# Pairing a minibinder with a lacI-type domain protein

A surface made of a β-strand, helices and loops poses a mixed chemical problem. Backbone groups need hydrogen-bond partners, hydrophobic side chains need cover, and nearby charges need water or an opposite charge. Here an 80-residue minibinder faces that problem on an HTH lacI-type domain-containing protein from Flavobacteriaceae.

Target sequence: MTTLKKISHLTGFSISTISKALNDKHDINVDTKRIIQEFALKTDYRPNKNALALRSSKSSIIAIIVPRINNALYSEMLYDIQKCASKKGYRIMLFQSFEEVATIKHYLEDINDGSVDAAIVLTINKNIENEISLSKRRNLPTVFIQINHEQSNFNIKESCAELFENLLKQIN

Starting binder: MSDKEVVRIERRGNALEFTLKNGGKIRYTPRRSNDDIPGVDIQINENIEQRIYADEDEDGEVTFTSFATLDLSKPDRRRN

Structure prediction before any mutation:
């Protein structure tokens, strides 16, 4: 179950869906099962069942770090995120980064004291992964949403809501 | 996406690829972060990429950090 749960958590598919696909593929079952097991080991994901049982949501607050609130795109995304959070019983704590990585890092360090359950960071910085140390972020699940402004039109409102629902699954 | 049935699972190099009943494809490639945290690169229909890292501390607590790209130039990926 740990391997199936790990894949389910990372993919968003239900455990039953993944299990049915594996069981319905009798022709490649040995190699496919090995590939899935190797994939799980390469991700090095080992949930501690006892630690998970001891850790519950403490604050019901999600921090949201946006570049600026006086921008139509970010305001619209914040609207969608807050709406989804409210449906799940979460309140938000809002920060503005002004696209400064040092500011993002300071806020993430400041809230890594248990005051929030998770953080969502909106940014246009495509290199943010290279500028953030993941090993210093213990006990604060964080999602970075890297926004691509390559096109003159954006018309996808429902994608933001679905992305947020998937992000919430990673937090819980 | 939760309604989509997986009909095929294939190895693509070091990646795992799922083919859905609707023809969609999801590819998972193992990776490690710059500070050596294990993770996975997720590609959906070649148009969406997400990376998720799982850091386990000395107490066995796992913290997830993910990076997703939102391409606002694309139409809604779900249609009725």
């Amino acid at each position: 179950m740990t391997t199936l749960k790990k894949i389910s958590h990372l993919t968003g598919f239900s455990i039953s869906t993944i299990s049915k696909a594996l069981n319905d593929k009798h022709d490649i079952n040995v190699d496919t099962k090995r590939i899935i097991q190797e994939f799980a080991l390469k991700t090095d994901y080992r949930p501690n069942k006892n630690a998970l049982a001891l850790r519950s949501s403490k604050s019901s607050i999600i921090a949201i770090i946006v570049p600026r609130i006086n921008n139509a795109l970010y305001s619209e995304m914040l609207y969608d995120i807050q709406k989804c959070a409210s449906k799940k019983g979460y309140r938000i704590m809002l920060f503005q980064s002004f696209e400064e990585v040092a500011t993002i890092k300071h806020y993430l360090e400041d809230i890594n004291d248990g005051s929030v359950d998770a953080a969502i960071v909106l940014t246009i910085n495509k290199n943010i992964e290279n500028e953030i140390s993941l090993s210093k972020r213990r006990n604060l699940p964080t999602v970075f949403i890297q926004i691509n402004h390559e096109q003159s039109n954006f018309n996808i409102k429902e994608s933001c809501a679905e992305l947020f629902e998937n992000l919430l699954k990673q937090i819980n | 996406m939760s309604d989509k049935e997986v009909v095929r699972i294939e190895r693509r190099g070091n990646a795992l690829e799922f083919t859905l009943k609707n023809g969609g494809k999801i590819r998972y490639t193992p990776r490690r972060s710059n500070d050596d945290i294990p993770g996975v690169d997720i590609q959906i229909n070649e148009n969406i990429e997400q990376r998720i890292y799982a850091d386990e501390d000395e107490d066995g607590e796992v913290t997830f950090t993910s990076f997703a790209t939102l391409d606002l130039s694309k139409p809604d990926r779900r249609r009725n």

The structures are predictions, and every verdict on binding comes from scoring them, not from experiment. Each candidate adds script-chosen mutations to the template, the best design so far. Mutations always refer to the binder.

## The binder's last strand and the surrounding surface

What happens with I9L+L72R? Predicted binding is greatly reduced, and no reliable placement emerges. In the template, I9 touches the target's T32, while L72 nestles against its L73, I147 and F154. Arginine brings charge to that hydrophobic cluster, a plausible cost, though I9L may contribute.

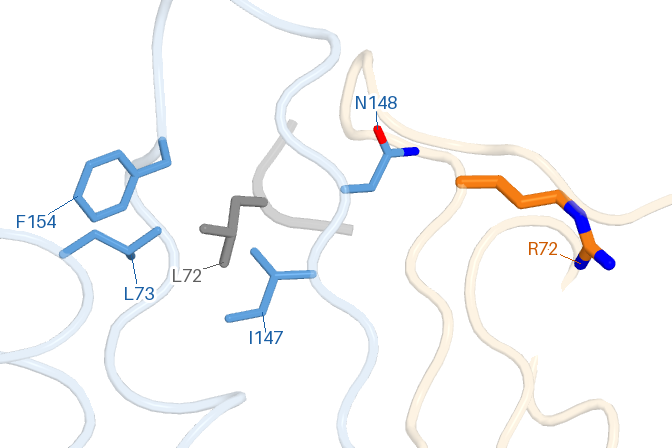
L72R overlaid on the earlier pose near target L73, I147 and F154, with the old side chain gray, the new one orange and target residues blue. Only one of the repeated predictions is pictured each time, with dashes for its possible hydrogen bonds; the description keeps to bonds found in a majority of the models.

How does F64M+F67P fare? It comes out far behind in the prediction, with no dependable pose. Binder F64 contacts the target's Y45 and pairs its backbone with T142, while F67 covers the target's I128, E129, L134 and F144. Proline removes an aromatic ring and a backbone NH, and probably distorts the pairing strand.

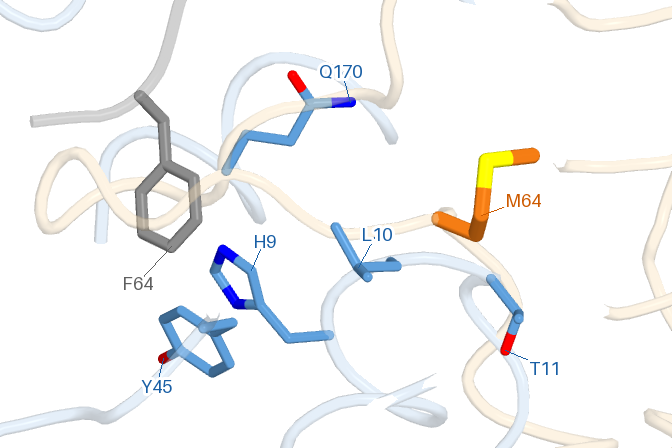
F64M overlaid on the earlier pose, with target L10, Y45 and Q170.

And P38S+K74L? The candidate is far inferior by the score, and its position is uncertain. Binder P38 had rested against the target's D44, and K74 only grazed the target's I156. Such modest contacts do not explain so large a loss.

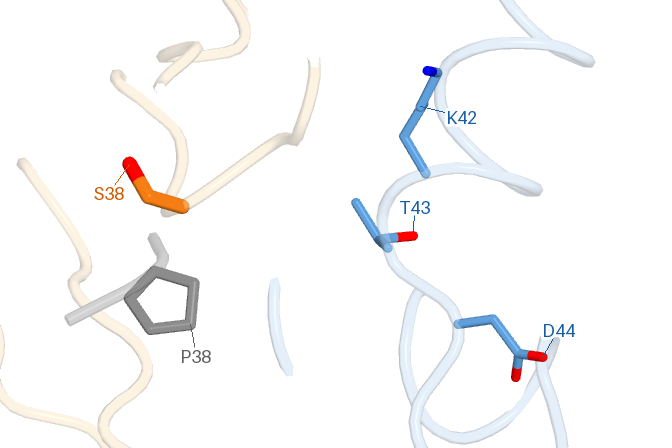
P38S beside target K42, T43 and D44.

What does V62I+D76E do? Predicted binding is essentially unchanged, so the template stays. The pose shifts, and binder position 62 trades the target's Y45 for K42. E76 gives up the faint contacts D76 had with the target's I156, E158 and S159. Both swaps preserve side-chain character, which may be why they are tolerated.

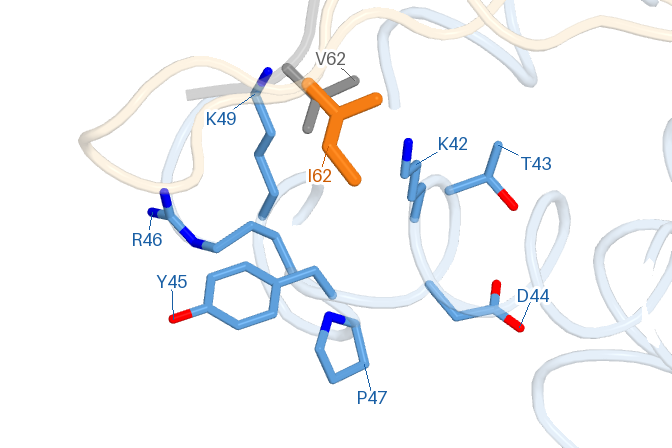
V62I among target residues including K42 and Y45.

Where does K4D+I52T land? Far behind in the prediction, without a trustworthy complex. Binder K4 had just brushed the target's F13, and I52 lay against the target's L10. A reversed charge or a smaller, more polar strand residue could each be responsible.

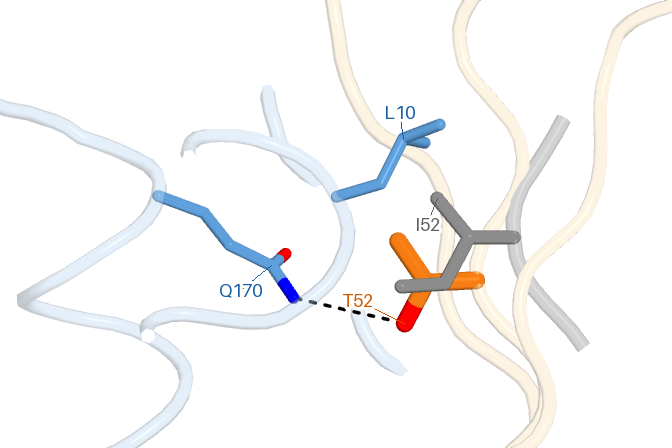
I52T with target L10 and Q170.

## Along the paired strands

How about S66T+T69K? Predicted binding is improved, and this becomes the template. Binder T66 keeps serine's backbone pairing with the target's T142 and F144 and its hydrogen bond to Q170, while adding contact with V143. Threonine retains the hydroxyl, supplies a methyl and favors strands, so it plausibly helps. However, the pose also shifts, and K69, which only skims the target's Q146, may share the credit.

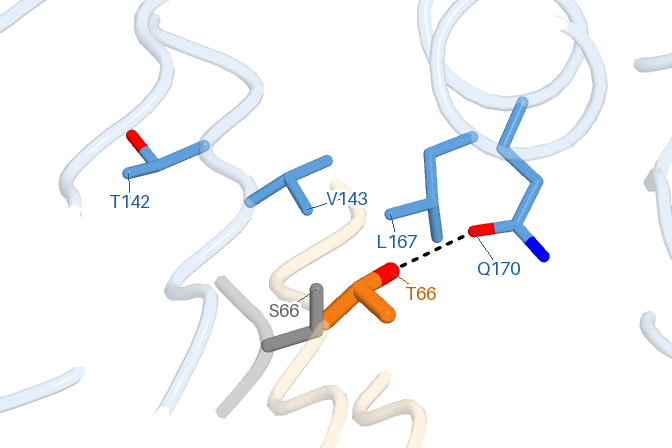
S66T with target T142, V143, L167 and Q170.

What comes of E61F+L70Y? Predicted binding is sharply reduced, and the binder finds no convincing position. In the template, E61 forms a salt bridge with the target's R55. L70 sits against the target's I145 and I156 and pairs with the backbone of Q146 and N148. Phenylalanine cannot make that salt bridge, and tyrosine may fit poorly in leucine's place.

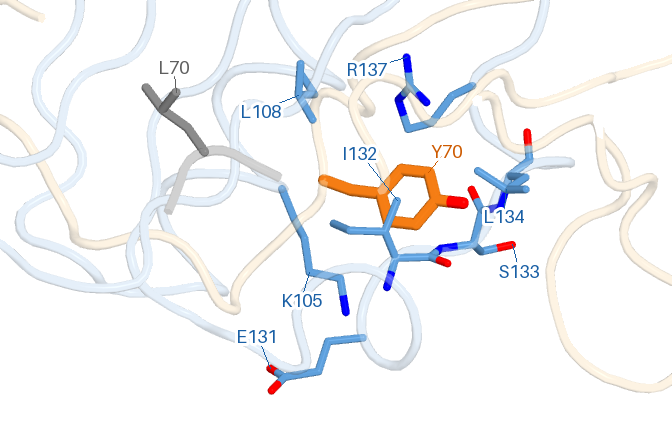
L70Y overlaid on the earlier pose, with target residues including L108, I132 and L134.

## Facing the target's C-terminal helix

What is the effect of I44Y+Q50L? It comes out ahead in the prediction, and both mutations are carried forward. Binder I44 had no consistent partner, but Y44 leans on the target's L163 and hydrogen-bonds to N166. A ring tipped with a hydroxyl suits these hydrophobic and polar neighbors, making it the likelier contributor, since position 50 remains at the fringe of L163. As the pose shifts, binder I9 reaches the target's N166 and binder L16 reaches Q170.

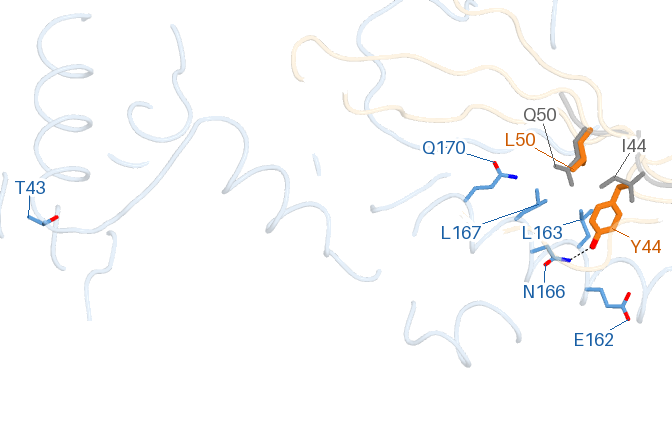
I44Y+Q50L near target E162, L163, N166 and L167.

How does I26V+T29E compare? Predicted binding is about the same, and neither mutation is kept. Neither binder position engages the target steadily before or after, which fits the neutral result.

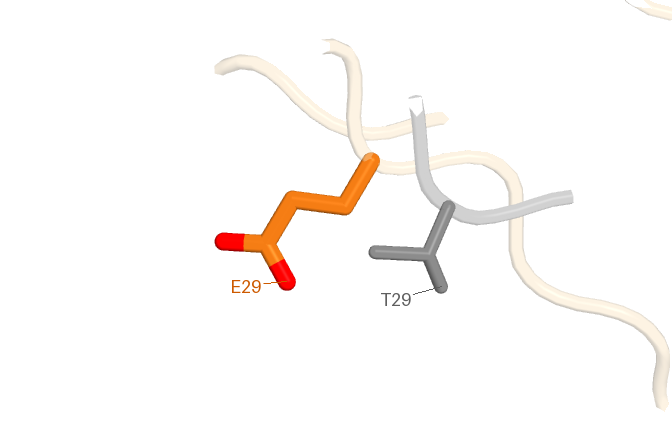
T29E, with no target residue close enough to draw.

And L16H+R78N? This candidate is inferior by the score. Binder L16 had touched the target's Q170, and R78 had formed a salt bridge with the target's E162. Neither replacement holds a partner, and asparagine lacks arginine's charge and reach. The shifted pose also separates binder Y44 from the target's L163, so several losses may add up.

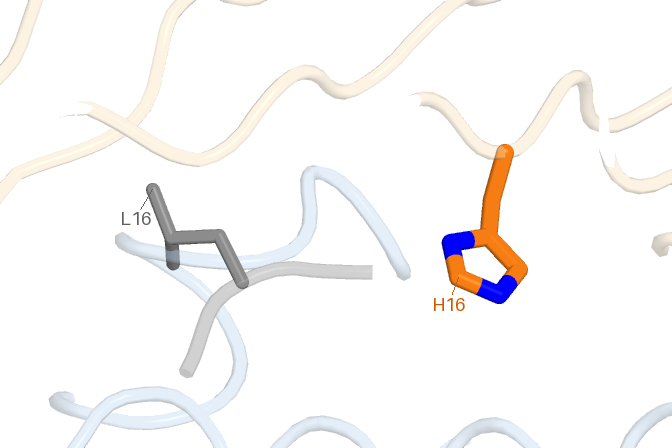
L16H with the old binder overlaid on the new pose and no target residue close enough to draw.

What follows from Y44H+R79K? Predicted binding is reduced. Binder H44 still hydrogen-bonds to the target's N166 and adds a bond to E162, but loses tyrosine's contact with L163. Position 79 has no stable partner either way. Hydrophobic cover on this helix may therefore matter more than extra polar contact.

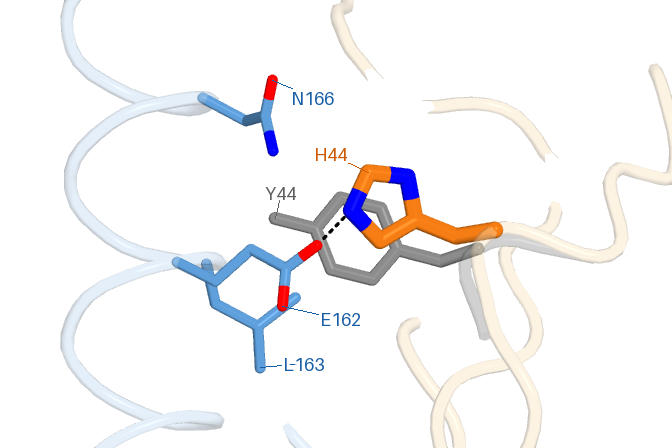
Y44H with target E162, L163 and N166.

## Loops and neighboring strands

What about K21R+G39P? It is superior by the score and becomes the template. Both binder positions lie in loops, without lasting target contact before or after. Elsewhere, binder N47 gains contact with the target's I156, and binder F67 with I132. Proline might stiffen its loop helpfully, but direct contacts do not explain the gain.

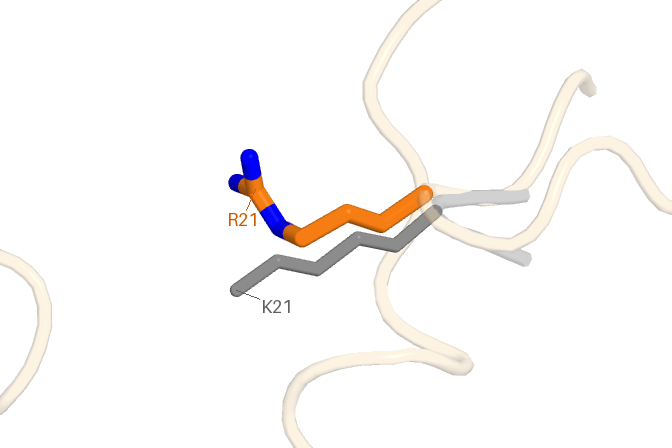
K21R with the old binder overlaid on the new pose and no target residue close enough to draw.

How does I9D+K69S turn out? It comes out behind in the prediction. Binder D9 hydrogen-bonds to the target's N166 and forms a salt bridge with K169, but loses isoleucine's packing against N166. S69 only grazes the target's Q146, against which K69 now rests in the template. The pose moves and binder Y44 loses the target's L163 and N166, perhaps outweighing the new charge pair.

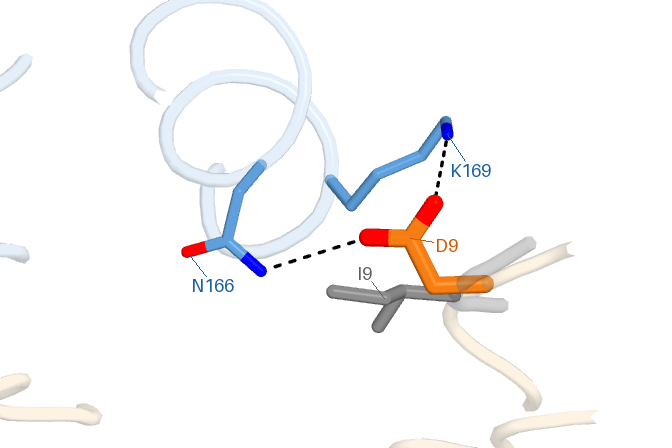
I9D with the old binder overlaid on the new pose, near target N166 and K169.

Where does Y44N+K74L leave things? Predicted binding is greatly reduced. Binder N44 keeps none of tyrosine's contacts with the target's L163 and N166, probably because it is too short. L74 loses the backbone hydrogen bond from K74 to the target's N155 and merely brushes F154. The pose shifts too. K74L also appeared in an earlier large loss, so position 44 cannot take all the blame.

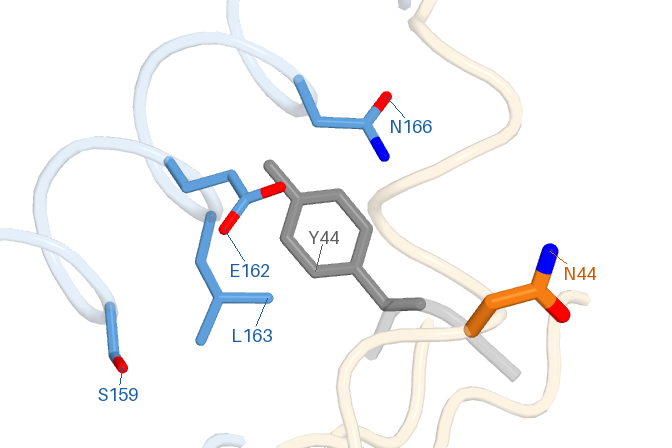
Y44N with target S159, E162, L163 and N166.

What does R8K+K69I bring? It is inferior by the score. Binder R8 sits near the like-charged K169 of the target, which K8 touches only lightly. Binder I69 still contacts the target's Q146. Elsewhere, binder D76 loses a hydrogen bond to the target's S159, but the contacts offer no clear cause.

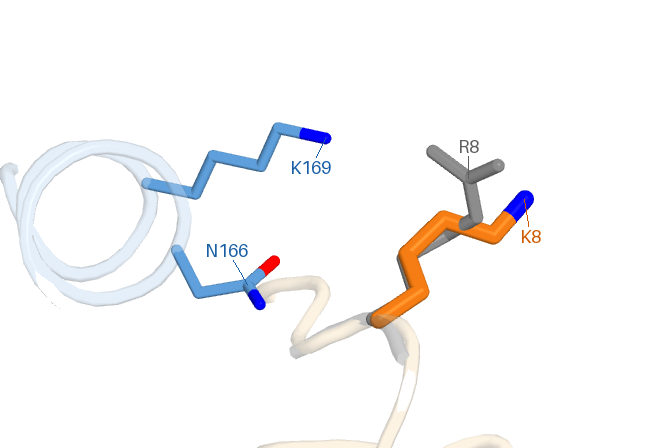
R8K near target N166 and K169.

And F64Y+L70I? It comes out far behind in the prediction, with no credible pose. Binder F64 pairs with the target's T142 backbone, and L70 fits against the target's I145, I156 and C160. Tyrosine adds a hydroxyl, and isoleucine branches closer to the backbone. Either position may demand a precise shape, though neither was changed alone.

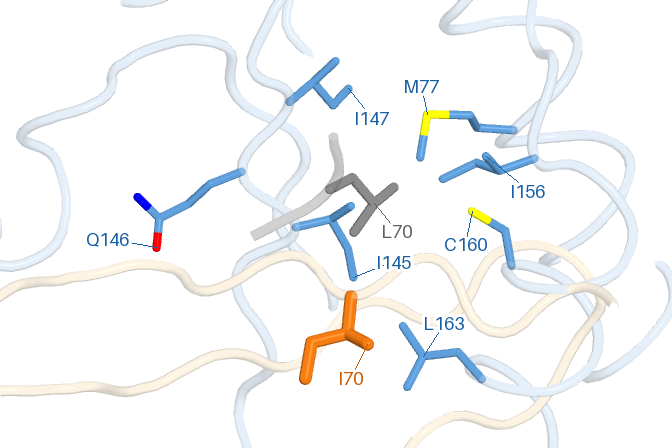
L70I overlaid on the earlier pose, with target I145, I147, I156 and C160.

## What this target wants from a binder

The best design carries S66T+T69K, I44Y+Q50L and K21R+G39P. It comes out far ahead of the start in the prediction, with a confidently modelled interface.

Final binder: MSDKEVVRIERRGNALEFTLRNGGKIRYTPRRSNDDIPPVDIQYNENIELRIYADEDEDGEVTFTTFAKLDLSKPDRRRN

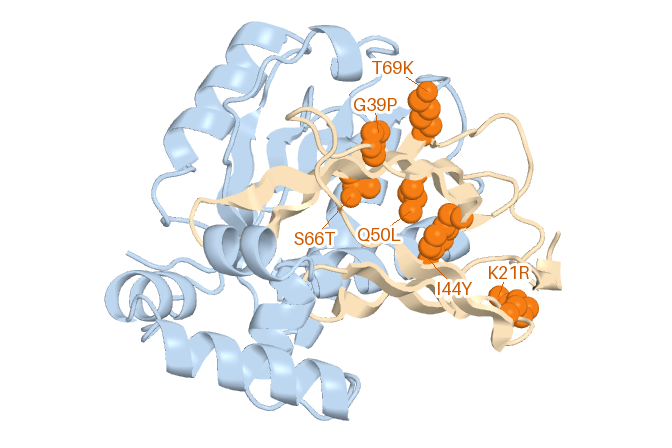
The final complex, with the target pale blue, the binder pale orange and side chains that differ from the start as orange spheres.

The predictions favor a continuous strand, with binder positions 64, 66, 68 and 70 pairing along the target backbone from T142 to N148. Threonine suits position 66, combining packing with a hydrogen bond. Binder F67 supplies an aromatic ring for the target's F144 and its neighbors, while L70 and L72 cover the hydrophobic surface around the target's I145, I147 and I156.

On the target's C-terminal helix, they favor tyrosine at binder position 44 to span L163 and N166, supported by hydrophobic I9 and L16. Around the rim, binder R78 and R51 offer positive charge to the target's E162 and E129.

Because mutations came in pairs, the cautions are inferences. The predictions argue against proline within the pairing strand, charge at binder position 72, reshaping F64 or L70, replacing K69 or K74, and trading hydrophobic contact at positions 9, 16 or 44 for polar groups.